Mutating a nanobody against a helical face of endolysin

The site on endolysin, a viral enzyme, posed a problem of mixed chemistry. Its helices displayed methionine, alanine, valine and leucine among charged side chains, so a binder had to cover nonpolar surface without burying charges unpartnered.

Target sequence: MTALKNTVMAAVAAAGLTGAFTLVDRFEWTGKETRTYVDPVGVATICRGHTGPLTKKGSATLAECDDATLKDLLTAQKVVRSCTTVPMTPGEMNAWTSFAFNVGPGRAGVKDGFCRLKNGRIPTHIAYIESHQPVKACGMLMSWTMPGTSVHSGLKKRREAEMALCLSDLR

Starting nanobody: QVQLVESGGGLVQSGDSLRLSCTASGRSFSFLLMGWYRQAPGKRRELVADIFSSGSARYADSVKGRFTISRDNTKDTVYLQMNSLKPEDTAVYYCNALASRDLEFYWGKGTQVTVSS

Modelled complex:
């Protein structure tokens, strides 16, 4: 199938999201899920963690999975833009978009995320971004690895890859 | 604060090998990322290789298969093994590290590598 390289991936590149797509593809799709499954929290899921309307089809082509991932990345990018005002390098935008894809926007009283912590405070990475300290912000990715849990080593590798992308235009 | 000290540079012939070392001195820091950049006269400084505390490493395309980066976290030292050196590898090589405590980059003073044809 050539649809992946010609249609969806061209749209990813046009959106400036190739880096984010690469990270999500690497870290969200180890089992190559093209059929709908139920995640540990009970949510219908398909492809690279997609929970939208495509899950109702029961299965998807690779091109449909890529399109769903692009749409989810565009949503995550809107999250990043919704709570930041300082311009970002392409590396920063892609890294934070990948991060927001993974952890979501956050909500006071509910859960930690890109824009907001469970305790209602602004995350430290937002404070660094908005005070023009992007290197420090990129380094804060390493605080999102859930130490002491079974997922820690996998999250550490993921945050290292995101940090590398985040820093790539800042050296 | 943190000082990065490079060693191992020099003049060699095409095809030779060199091993660069860089050690953090002054006081102990955890480093999220350590690596090597190089700059040839009239060119921008470019990433050669870097390595995370996990041991995961990245390489510039121009050095893949010839250079190997490694680190010893107990000594705060990063190494660059440079094999099959080419005149194009001639540059000042700079050690670079991102410290976890202050989230700042630190740079060494650089070490000259010259590869004669």
């Amino acid at each position: 199938m050539t649809a992946l390289k010609n249609t969806v991936m061209a749209a990813v590149a046009a959106a400036g999201l190739t880096g984010a797509f690469t990270l999500v593809d690497r870290f969200e799709w180890t089992g190559k899920e093209t059929r709908t499954y139920v995640d540990p929290v009970g949510v219908a899921t398909i492809c690279r963690g997609h929970t939208g309307p495509l899950t109702k089809k029961g299965s998807a082509t690779l091109a449909e999975c890529d399109d769903a991932t692009l749409k989810d990345l565009l949503t995550a990018q809107k999250v990043v833009r919704s709570c930041t005002t300082v311009p970002m390098t392409p590396g920063e935008m892609n890294a934070w978009t990948s991060f927001a894809f993974n952890v979501g926007p956050g909500r006071a009283g509910v859960k930690d995320g890109f824009c907001r912590l469970k305790n209602g405070r602004i995350p430290t990475h937002i404070a660094y971004i908005e005070s023009h300290q992007p290197v420090k912000a990129c380094g804060m990715l390493m605080s999102w690895t859930m130490p002491g849990t079974s997922v820690h080593s996998g999250l550490k590798k993921r945050r290292e890859a995101e940090m590398a992308l985040c820093l790539s235009d800042l050296r | 604060q943190v000082q990065l000290v490079e060693s191992g540079g020099g003049l060699v012939q095409s095809g030779d090998s060199l091993r660069l070392s860089c050690t953090a001195s002054g006081r102990s820091f955890s480093f999220l990322l350590m690596g090597w950049y190089r700059q040839a006269p009239g060119k921008r400084r470019e990433l050669v290789a870097d390595i995370f505390s996990s041991g995961s490493a990245r390489y510039a395309d121009s050095v893949k298969g010839r250079f190997t980066i490694s680190r010893d976290n107990t000594k705060d030292t990063v190494y660059l093994q440079m094999n099959s050196l080419k005149p194009e590898d001639t540059a000042v090589y700079y050690c670079n590290a991102l410290a976890s405590r202050d989230l700042e980059f630190y740079w060494g003073k650089g070490t000259q590598v010259t590869v004669s044809s």

Every structure and binding effect here was computed, and none was measured. Numbering is sequential along each chain and follows no antibody scheme. All mutations were on the binder.

At the start, F52 in the binder's CDR2 lay against target E160, M163 and A164, while binder D50 formed a salt bridge with target R171. In CDR3, L103 and E104 met target K136, and binder F105 rested on target V135, L167 and R171. This was the first working design.

The predicted effect of L33I with R58L was, in short, far worse. L33 had grazed target L167 and R171, and binder R58 had rested on target A164 near the like charge of R171. The mutant could not be placed reliably, leaving no contacts to explain the loss.

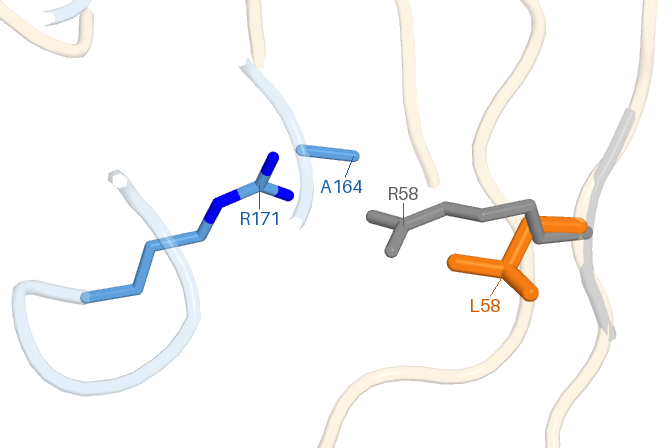
R58L overlaid on the earlier pose near target A164 and R171, with the old side chain gray, the new one orange and target residues blue. The close-ups each come from a single predicted structure, whose polar contacts are dashed; the text goes by what most predictions agree on, which may be fewer bonds.

With L33I and F52A, predicted binding came out far weaker than for the working design, and the pose was uncertain. Alanine removed the ring covering target E160, M163 and A164, a plausible cost, though inseparable here from that of L33I.

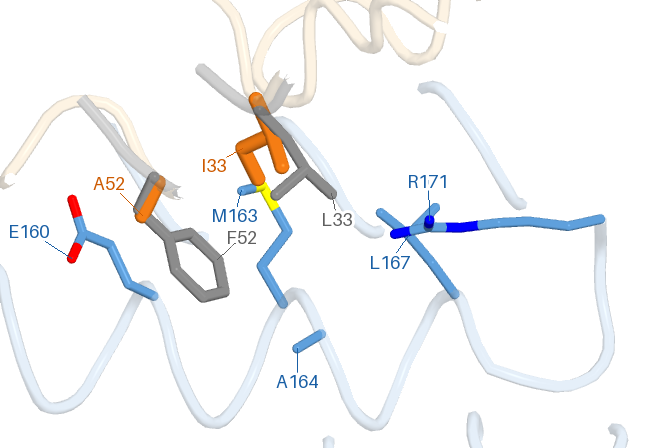
F52A and L33I overlaid on the earlier pose, with target E160, M163, A164, L167 and R171.

Set against the working design, D102A was about equal in modelled binding. This CDR3 residue hydrogen-bonded to target K136 through its backbone, which alanine preserved, so the carboxylate seemed dispensable. Binder S56 gained a hydrogen bond to target E160, while binder L98 and L103 lost contact with target M163 and M140, respectively. The mutation was not kept.

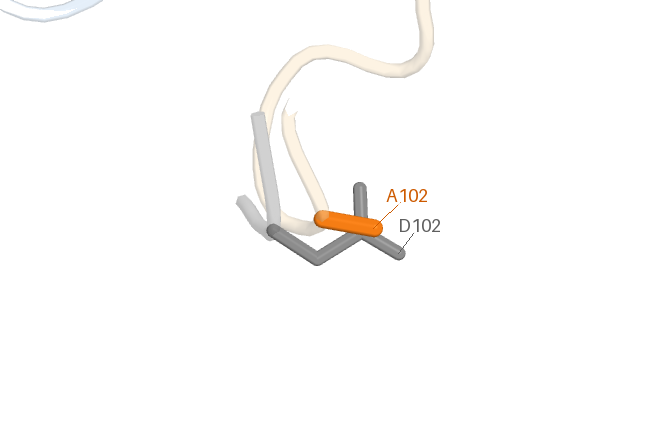
D102A, with no target residue close enough to draw.

S56L lowered the predicted affinity and was dropped. In CDR2, serine had only brushed target E160, whereas leucine pressed against it, and binder D102 lost its hydrogen bond to target K136. Crowding a carboxylate with hydrocarbon may have been unfavorable.

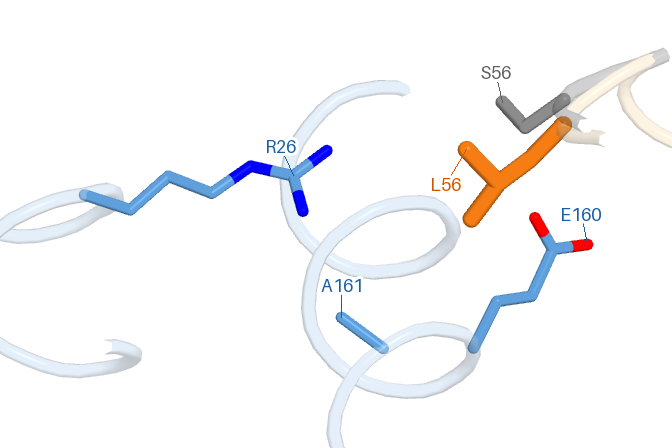
S56L with target R26, E160 and A161.

When D50L and F105M were introduced, predicted binding improved. Position 50 exchanged its salt bridge to target R171 for nonpolar contact with target A164. M105 retained target V135 but gave up L167 and R171. Elsewhere, binder L33 settled onto target M163, binder R58 neared target R26, and binder D102 lost its backbone hydrogen bond. Leucine may have suited the small nonpolar alanine, but neither mutation was tested alone. Both entered the working design.

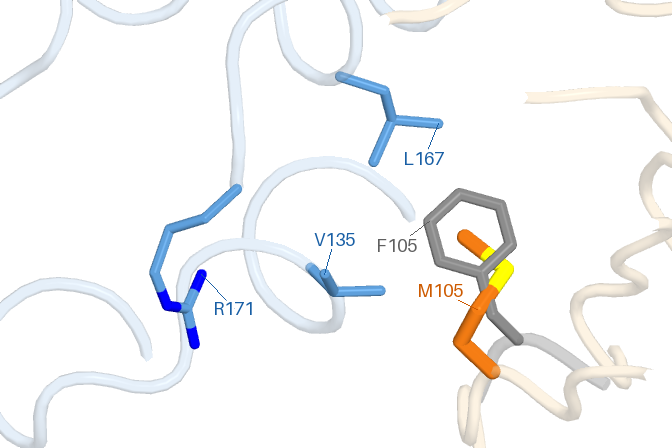
F105M with target V135, L167 and R171.

F52Q with R58K: computed binding deteriorated sharply, and no dependable pose emerged. Lysine kept the charge of R58, which had lain on target A161 and A164, so putting a polar amide in place of the ring over target M163 seemed the likelier cause.

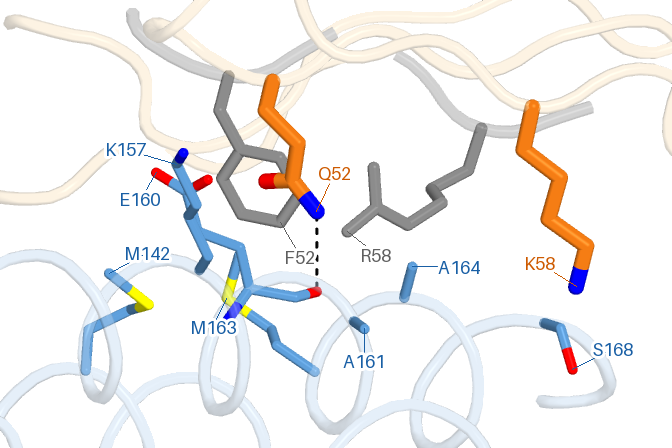
F52Q and R58K with target residues including E160, A161, M163 and A164.

For L32I with F52L, the prediction amounted to much worse. CDR1 position 32 switched from target M142 to M163, and binder L52 reached target E160 but neither M163 nor A164. Binder L50 and L98 also lost their packing, while R58 moved from near target R26 onto target S168. Leucine apparently covered too little of the helix, although L32I may have contributed.

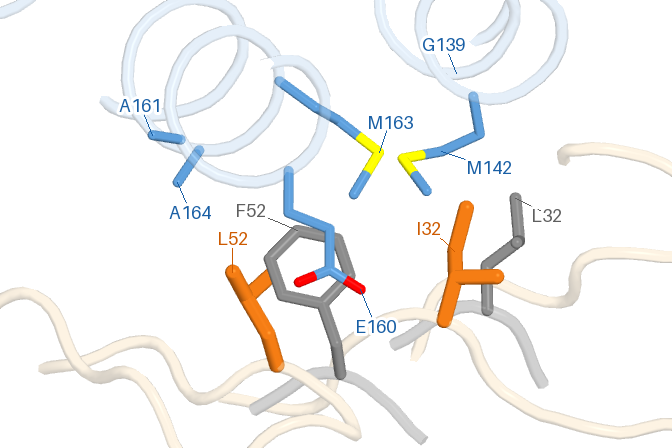
F52L and L32I with target residues including M142, E160, M163 and A164.

With L32T alone, modelled binding came out weaker. Threonine also traded target M142 for M163, and the neighboring binder L33 lost its hold on that methionine. A shorter, partly polar side chain may have fitted this greasy patch less well.

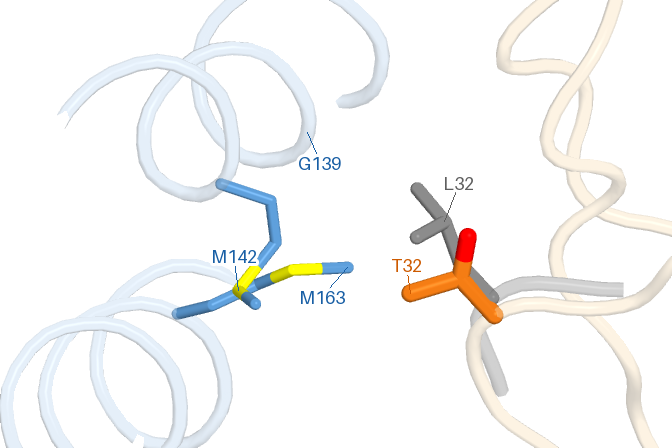
L32T with target G139, M142 and M163.

The F52Y and L103F mutant was compared with the working design, and its predicted binding was far inferior. It added a hydroxyl to the ring on target M163 and enlarged the leucine lying on target K136, G139 and M140. Either could have crowded a close fit, but there was no trustworthy pose to check.

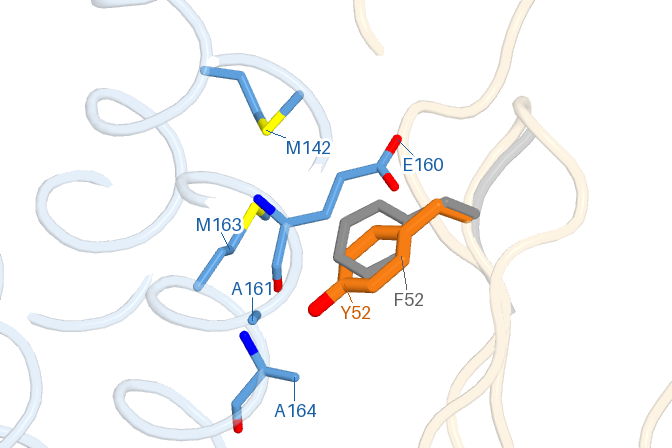
F52Y overlaid on the earlier pose, with target M142, E160, A161, M163 and A164.

L33I by itself raised the expected affinity and was kept. Isoleucine at this CDR1 position only skimmed target M163, where leucine had packed. However, framework L47 gained contact with target A164 and a backbone-to-backbone hydrogen bond with target S168, and binder F52 reached target M142. Binder L32 left that methionine, and binder S54 lost its hydrogen bond to target E160. The benefit probably came from a reseating of the nanobody.

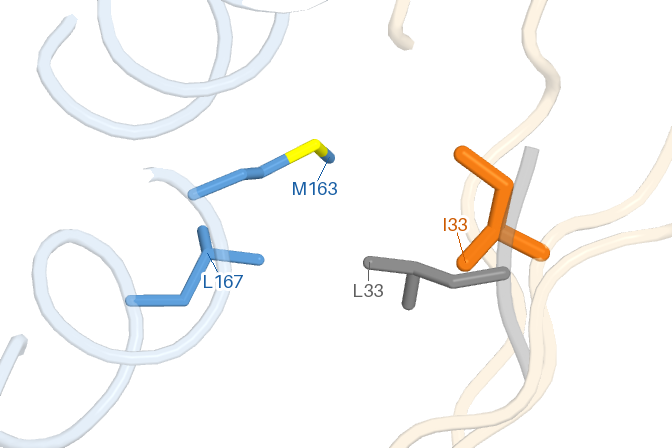
L33I with target M163 and L167.

When R58L went into the working design, computed binding improved, and it was retained. Arginine had hydrogen-bonded to the backbone of target K157 but sat near the positive target R26. Leucine gave up that bond, kept contact with target A161 and A164, and added E160. Relief of repulsion and extra packing could explain the gain. L33I and R58L together had fared very poorly in the starting design, so their value appeared to depend on D50L, F105M or both.

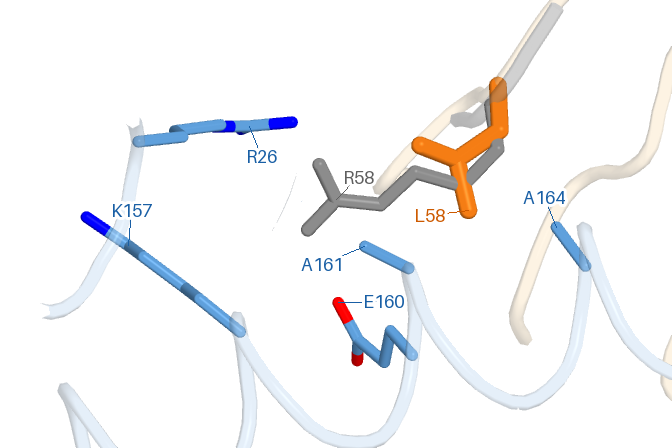
R58L with target R26, K157, E160, A161 and A164.

L50D with M105V: predicted binding fell steeply, with no reliable placement. The pair returned a charge to the position facing target A164 and shortened the side chain reaching target V135. Either could have cost nonpolar contact.

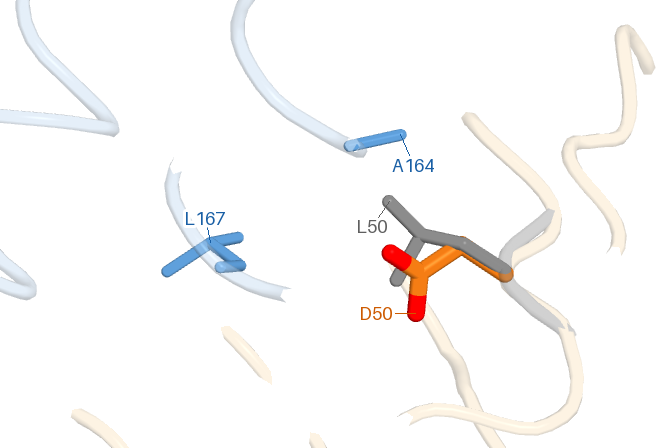
L50D overlaid on the earlier pose, with target A164 and L167.

The computed verdict on F52L with S56A was far worse, and the pose was unresolved. The mutant lacked both the ring against target E160 and M163 and the serine hydroxyl that by then hydrogen-bonded to that glutamate. Both losses may have mattered.

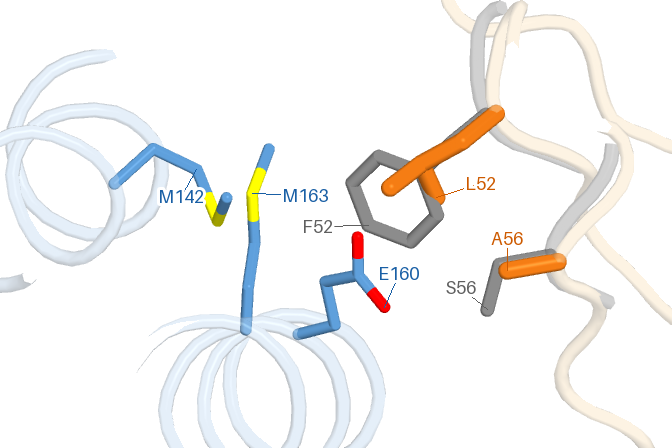
F52L and S56A overlaid on the earlier pose, with target M142, E160 and M163.

With L103Y and E104W, predicted binding came out much weaker. L103 had fitted against target K136, G139 and M140, and binder E104 had formed a salt bridge with the same lysine. Two large aromatics removed that charge pairing and perhaps overfilled the space, though no credible pose was available to show it.

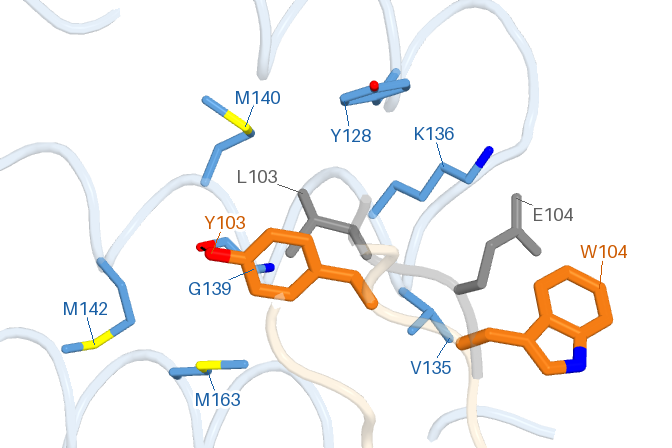
L103Y and E104W with target residues including V135, K136, G139 and M140.

Against the working design, the S53Q and A99G mutant was superior in modelled binding, and both mutations were carried forward. Neither position, in CDR2 and CDR3 respectively, touched the target consistently before or after, so contacts did not explain the gain. An effect on loop shape was possible.

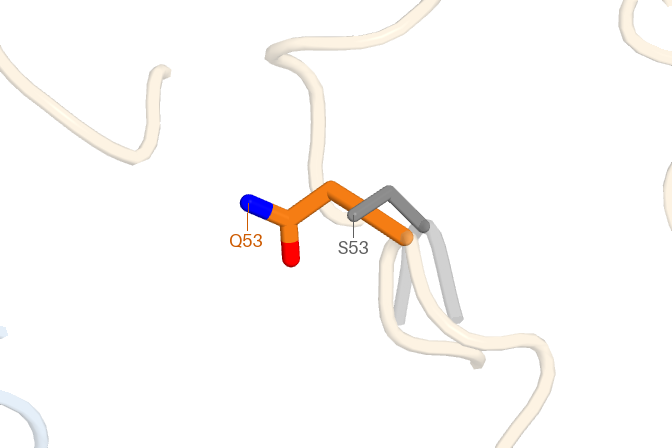
S53Q, with no target residue close enough to draw.

L32T, made on this new background, greatly decreased the predicted affinity. Leucine no longer had a persistent target contact, whereas threonine leaned on target M163. Binder S54 regained its hydrogen bond to target E160, but binder L58 came off that glutamate, and binder L47 lost both its packing on target A164 and its backbone bond to S168. The new contact seemed to come at the price of poorer seating overall.

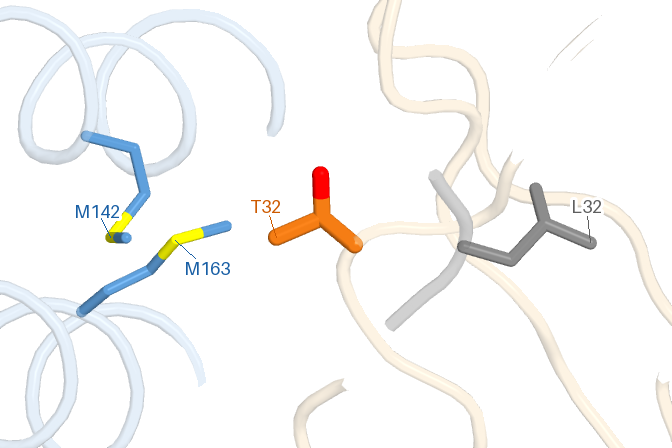
L32T with target M142 and M163, the old binder overlaid on the new pose.

The best design carried L33I, D50L, S53Q, R58L, A99G and F105M. It was predicted to bind far better than the start, with a confidently modelled interface.

Final nanobody: QVQLVESGGGLVQSGDSLRLSCTASGRSFSFLIMGWYRQAPGKRRELVALIFQSGSALYADSVKGRFTISRDNTKDTVYLQMNSLKPEDTAVYYCNALGSRDLEMYWGKGTQVTVSS

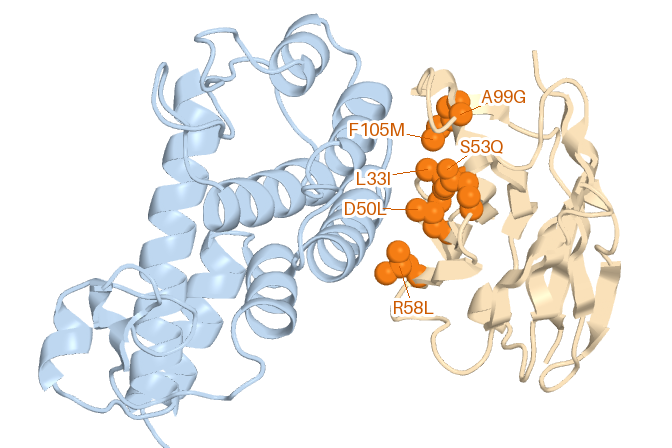
The final complex, with the target pale blue, the binder pale orange and side chains that differ from the start as orange spheres.

Overall, the predictions favored nonpolar cover for the target helix bearing A161, M163 and A164, supplied by binder leucines at 47, 50 and 58 and phenylalanine at 52. In CDR3 they favored leucine at 103 against target G139 and M140, and methionine at 105 against target V135 and L170. Framework Y37 and W107 also lay on target L170. Polar partners completed the interface: binder S56 with target E160, binder E104 with target K136, and hydrogen bonds from binder Y37 and the L47 backbone to the target backbone at L167 and S168.

The predictions disfavored every mutant that replaced binder F52, although each carried a second mutation. They also went against threonine at 32, leucine at 56, aromatics at 103 and 104 together, and aspartate at 50 combined with valine at 105. Isoleucine at 33 and leucine at 58 were favored only once L50 and M105 were in place.